Scientist: The target is an FMN-dependent dehydrogenase from Actinomycetes, possibly just one domain of it, and the binder is a nanobody.

Target sequence: MPSYRTVLTVAALRPGRSPGDVEDAARAAVEATTTLEAFQVGIVAGEPHVTVRFTGVDDAEAREVHERVTVAVDAVAETPRRLLGKVVAGRTVPLATGPGAWRE

Starting nanobody: QLQLVESGGGLVQAGGSMRLSCAASGSISNYTMGWHRQAPGKQRELVAAIIFDYPLYDDSVKGRFTISRDNTKNTVYLQMNSLKVEDTAVYYCARKDGSYGGDLAYWGQGTQVTVSS

Predicted structure:
Amino acid sequence: MPSYRTVLTVAALRPGRSPGDVEDAARAAVEATTTLEAFQVGIVAGEPHVTVRFTGVDDAEAREVHERVTVAVDAVAETPRRLLGKVVAGRTVPLATGPGAWRE
Amino acid sequence: QLQLVESGGGLVQAGGSMRLSCAASGSISNYTMGWHRQAPGKQRELVAAIIFDYPLYDDSVKGRFTISRDNTKNTVYLQMNSLKVEDTAVYYCARKDGSYGGDLAYWGQGTQVTVSS
């Protein structure tokens, strides 16, 4: 089954929210329809990010999961930049999701 | 307007330790905070960040530097151990701003760290 990543910058937790709420929201959003492979917090392209790795049968399902994850996480944290990628031969290949919304 | 003021920099011998502080004029408790550095003639680079409760480090400092914060004092710290000459730089504190599409941080004025061999 193909593997995908939702990559989010995170500026802040929303008032009254905890760090655990972010992982819980991402997990619940993924596990509604597919498998969470990893929830990672790290540096991507010199910036702190949250990465949600999940399985999908195809790119269409991955876009649905990505949207569900971004909505669920946005309820608990400010995520000004969002990217969907497909894992191909160990590399992340961005899917065409509208690069005009992505800002440094 | 949030203000960030770094302190604690100075001259230190290689192998030594130093602690930087970043005092904020407002709350930092829910925000992504970071330390960046800029050496002469180089681009500013992320050194460490704290996102939620997760400390993150550039590979060049992992195991030697520790980021932490005290939300009751609105202060972020960078503990630097086993310092190397290549750690010499101006160190900047930053708080991420959630503005869509803009430059997304408030920055301090910086504090100089110089590591002599």

Where do they meet?

Colleague: At a largely nonpolar site that includes the target's loop from Val10 to Leu13, helix residues Pro19 and Val22, and strand residues Val41 to Ile43 and Glu47 to Val50. All structures and binding effects here are predictions, not measurements. Numbering is sequential along each chain, with no antibody scheme.

Scientist: The first step is L56Y. In CDR2, the binder's Leu56 lies against target Val41, Gly42, Ile43 and Pro48. What happens?

Colleague: The swap is predicted to weaken binding greatly. No reliable pose emerges, so I can only infer that tyrosine is too bulky there.

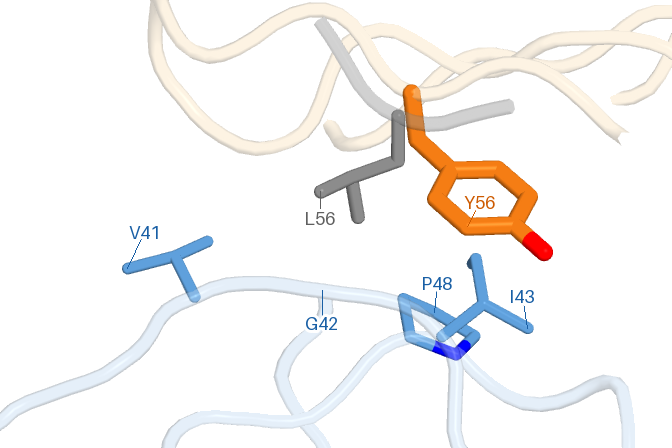
L56Y beside target Val41, Gly42, Ile43 and Pro48, with the old side chain gray, the new one orange and target residues blue. Throughout, dashed lines are the polar contacts of just the one model drawn; some don't hold up in repeat predictions, and the text doesn't count them.

Scientist: And T32F? In CDR1, Thr32 hydrogen-bonds to the target backbone at Val10 and Ala11 and touches Pro48.

Colleague: The predicted effect is strongly negative, and the nanobody's placement becomes uncertain. Phenylalanine lacks the hydroxyl and may crowd the paired backbones.

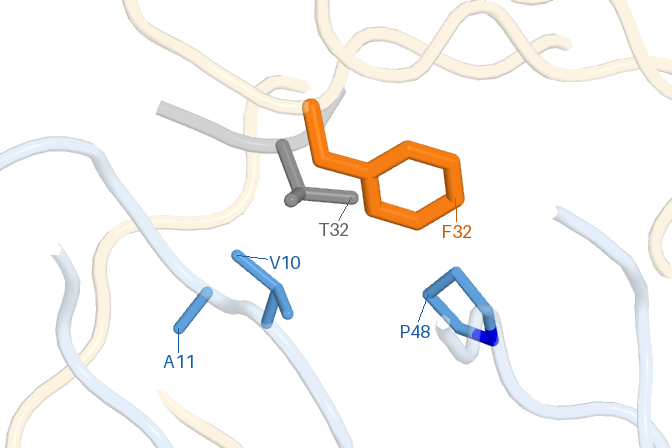
T32F with target Val10, Ala11 and Pro48.

Scientist: What about F52H+L56V? Phe52 in CDR2 contacts target Val10, Leu13, Pro19 and Val22, while binder Leu56 covers the strands.

Colleague: Together they are expected to reduce affinity sharply, leaving no dependable pose. Added polarity at 52, shorter reach at 56, or both could be responsible.

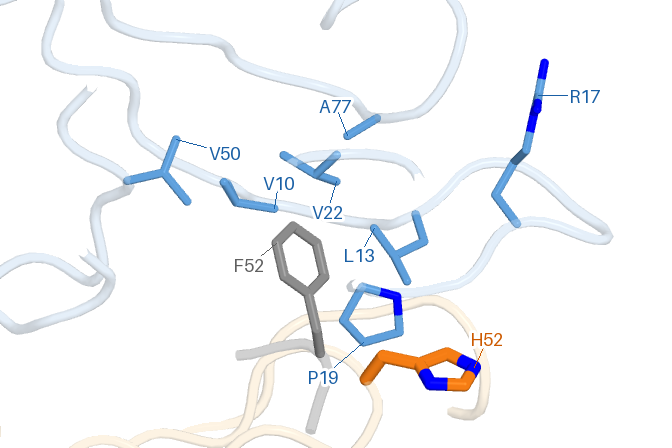
F52H among target Val10, Leu13, Pro19 and Val22.

Scientist: In CDR3, Gly98 only grazes target Ala11, Glu78 and Pro80. What does G98A do?

Colleague: It is predicted to strengthen binding, giving the best design so far. Ala98 rests against target Glu78 and Pro80, and binder Leu104 gains contact with target Arg81. The methyl group may fill a gap or steady the loop.

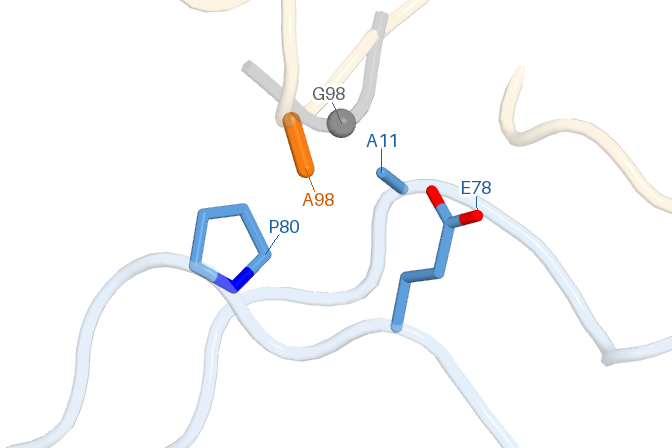
G98A with target Ala11, Glu78 and Pro80.

Scientist: With Ala98 kept, how about T32P, at the threonine bonded to target Val10 and Ala11?

Colleague: That is predicted to be highly deleterious, with no trustworthy pose. Proline has neither a hydroxyl nor a backbone NH, which probably disrupts that hydrogen bonding.

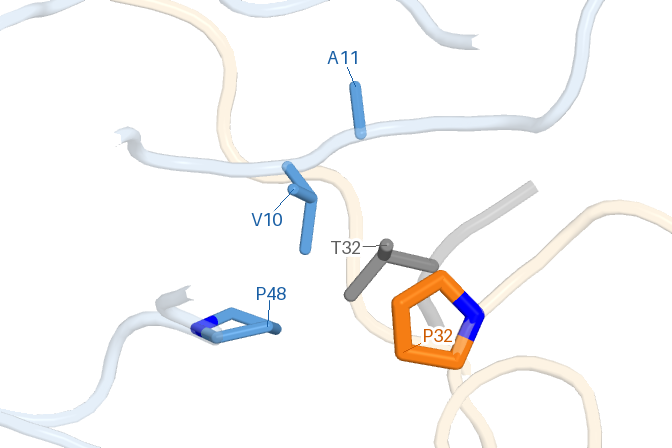
T32P with target Val10, Ala11 and Pro48.

Scientist: Ile51 in CDR2 touches target Val10, Val41 and Pro48. How does I51F fare?

Colleague: It is predicted to destabilize the complex severely. The new contacts are uncertain, but a rigid ring may fit less well than isoleucine's branched chain.

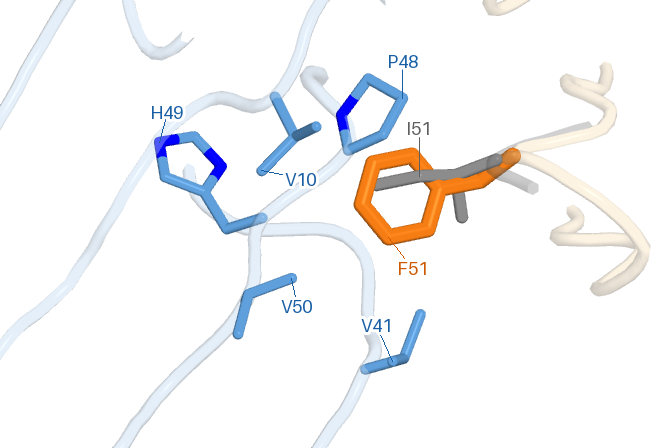
I51F with target Val10, Val41, Pro48, His49 and Val50.

Scientist: And T32V, at the same threonine by target Val10, Ala11 and Pro48?

Colleague: The predicted effect is negative. Val32 touches target Val10 and Ala11 and keeps the backbone bond to Ala11, but loses the bond to Val10. Elsewhere, binder Phe52 trades target Val50 for Ala12, and binder Leu104 leaves target Arg81. Since valine nearly matches threonine's shape, the hydroxyl probably matters.

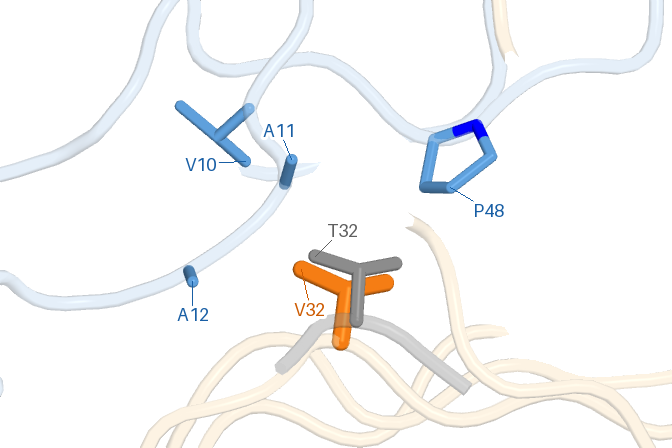
T32V with target Val10, Ala11, Ala12 and Pro48.

Scientist: T32Y+I51F replaces two residues that both contact target Val10 and Pro48. What follows?

Colleague: Affinity is expected to fall steeply, and no clear pose remains. Two rings may crowd this patch, though I51F alone already carries a large penalty.

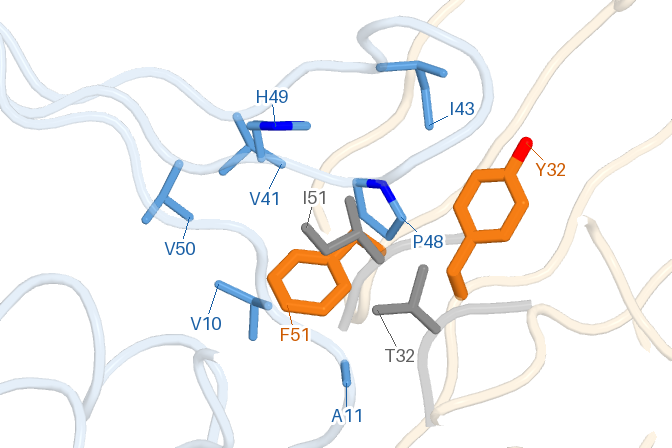
T32Y+I51F with target Val10, Ala11, Val41 and Pro48.

Scientist: What does L56Y do with Ala98 present? Leu56 still covers target Val41 to Ile43 and Pro48.

Colleague: Again it is predicted to weaken binding greatly, without a reliable pose. The CDR3 swap apparently does not help accommodate tyrosine.

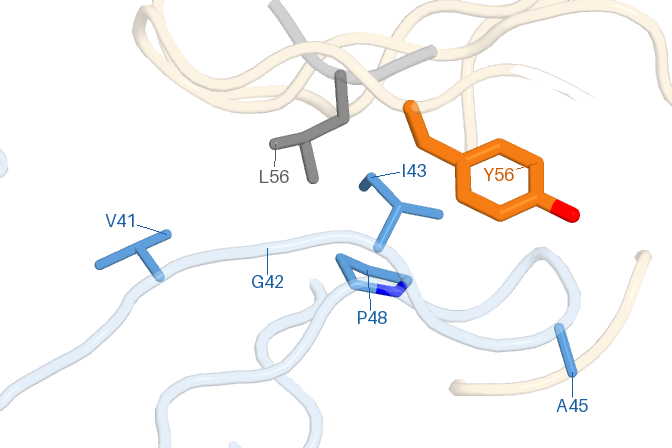
L56Y with target Val41, Gly42, Ile43, Ala45 and Pro48.

Scientist: And F52N+D97G? Phe52 sits among target Val10, Leu13, Pro19, Val22 and Val50, while Asp97 in CDR3 just brushes target Ala11.

Colleague: The pair is predicted to be strongly deleterious, with the placement unresolved. Polar asparagine seems ill suited to that hydrophobic pocket, but this step cannot separate the swaps.

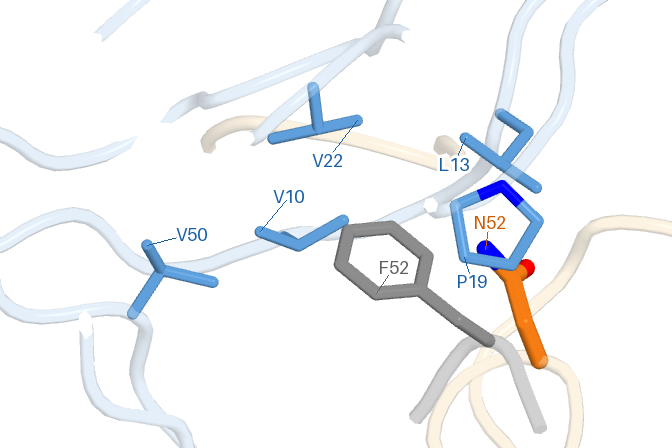
F52N with target Val10, Leu13, Pro19, Val22 and Val50.

Scientist: How about F52L, for the phenylalanine in that same pocket?

Colleague: It is expected to enhance affinity, and joins G98A in the best design so far. Leu52 reaches the same target residues, while binder Thr32, Ile51 and Ala98 lose contact with target Pro48, Val41 and Pro80, respectively. Leucine may fit more comfortably, but the contacts don't explain the gain.

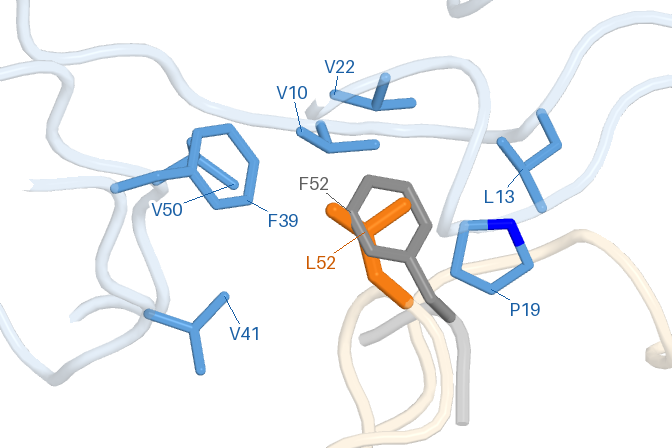
F52L with target Val10, Leu13, Pro19, Val22 and Val50.

Scientist: What about D97G by itself, where Asp97 scarcely reaches target Ala11?

Colleague: The predicted effect is strongly negative, with no convincing pose. So faint a contact doesn't account for that; perhaps glycine changes how this version of CDR3 folds.

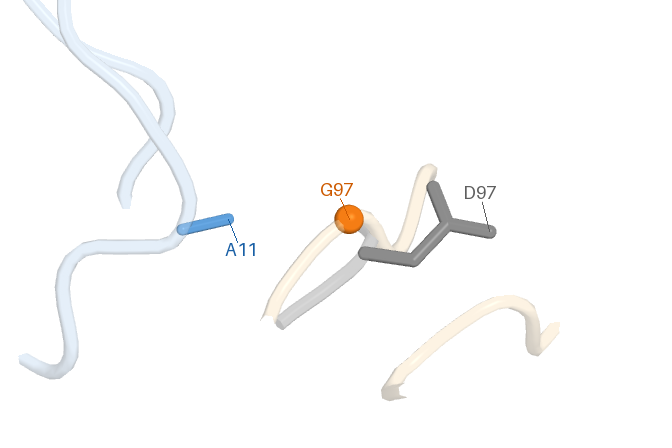
D97G with target Ala11.

Scientist: Next is L52K+D58M. Leu52 occupies the hydrophobic pocket, and Asp58 in CDR2 skims target Ile43. What happens?

Colleague: This step is predicted to destabilize the complex greatly. The nanobody sits differently, with Lys52 forming a salt bridge to target Glu64 and Met58 touching target Ala75. The pocket plausibly disfavors a charge, although neither swap appears alone.

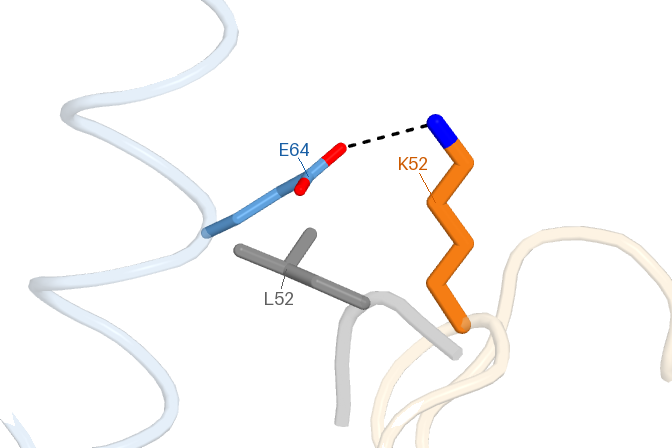
L52K with target Glu64.

Scientist: And D53S+L56T? In CDR2, Asp53 touches target Pro19, and Leu56 spans target Val41 to Ile43 and Pro48.

Colleague: They are expected to reduce affinity substantially. Ser53 still meets target Pro19, but Thr56 keeps only target Val41 and Gly42. New contacts from binder Thr32, Leu46 and Ile51 don't compensate. Threonine's shorter reach is a plausible cause, though D53S may contribute.

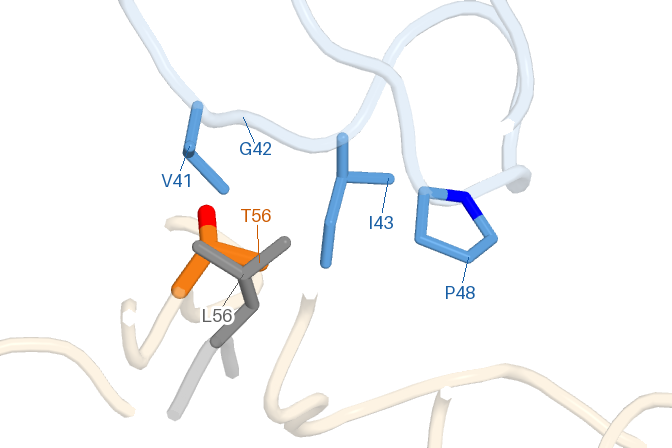
L56T with target Val41, Gly42, Ile43 and Pro48.

Scientist: What of K96L+D97G? In CDR3, Lys96 touches target Ala11 and forms a salt bridge with target Glu47, while Asp97 grazes that same alanine.

Colleague: The combination is predicted to be beneficial, and both swaps are kept. Leu96 gives up the salt bridge and lies against target Pro48, while Gly97 hardly engages the target. Binder Ile51 regains target Val41, and binder Ala98 loses target Glu78. Since D97G alone fares poorly, leucine appears to change what position 97 tolerates, perhaps by anchoring the loop hydrophobically. Its effect without Gly97 is unknown.

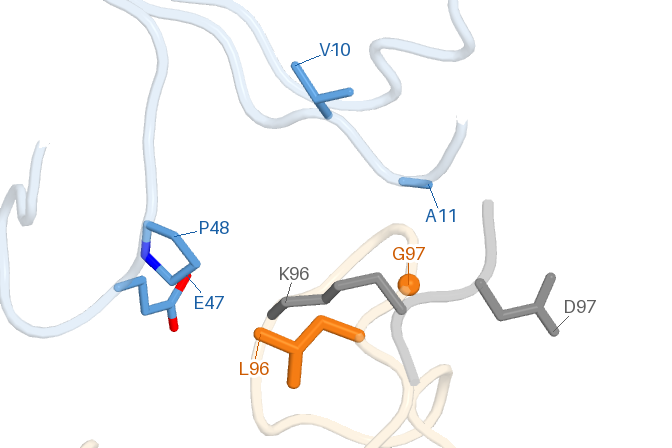
K96L+D97G with target Val10, Ala11, Glu47 and Pro48.

Scientist: On this background, Ile51 contacts target Val10, Val41, Pro48 and His49. What does I51F do here?

Colleague: It is predicted to weaken binding. Phe51 keeps those contacts and adds target Val50, but binder Ala49 loses target Pro48 and binder Tyr54 loses target Val41. The ring may push its neighbors away.

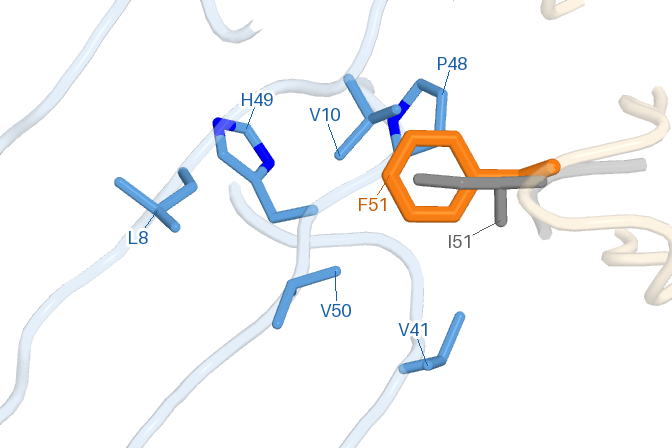
I51F with target Leu8, Val10, Val41, Pro48, His49 and Val50.

Scientist: Which design comes out best overall?

Colleague: The one carrying F52L+K96L+D97G+G98A, which is predicted to bind far better than the start, with a confidently modelled interface.

Final nanobody: QLQLVESGGGLVQAGGSMRLSCAASGSISNYTMGWHRQAPGKQRELVAAIILDYPLYDDSVKGRFTISRDNTKNTVYLQMNSLKVEDTAVYYCARLGASYGGDLAYWGQGTQVTVSS

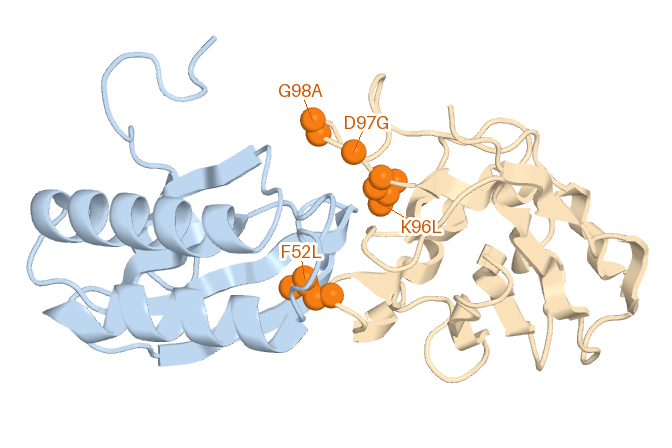
The final complex, with the target pale blue, the binder pale orange and side chains that differ from the start as orange spheres.

Scientist: So what does this target want from a binder?

Colleague: The predictions favor backbone pairing beside aliphatic packing. In CDR1, Asn30 and Thr32 hydrogen-bond to the target's Val10 to Leu13 loop, with small, hydroxyl-bearing threonine preferred at 32. In CDR2, they favor isoleucine at 51, leucine over phenylalanine in the pocket at 52, and leucine across the strands at 56. In CDR3, they favor Ala98, and Leu96 against target Pro48 together with Gly97.

They disfavor aromatic rings at binder positions 32, 51 and 56, proline or valine at 32, and Gly97 beside Lys96. Polar or charged residues at 52 and shorter ones at 56 also look worth avoiding, though that evidence comes only from paired swaps.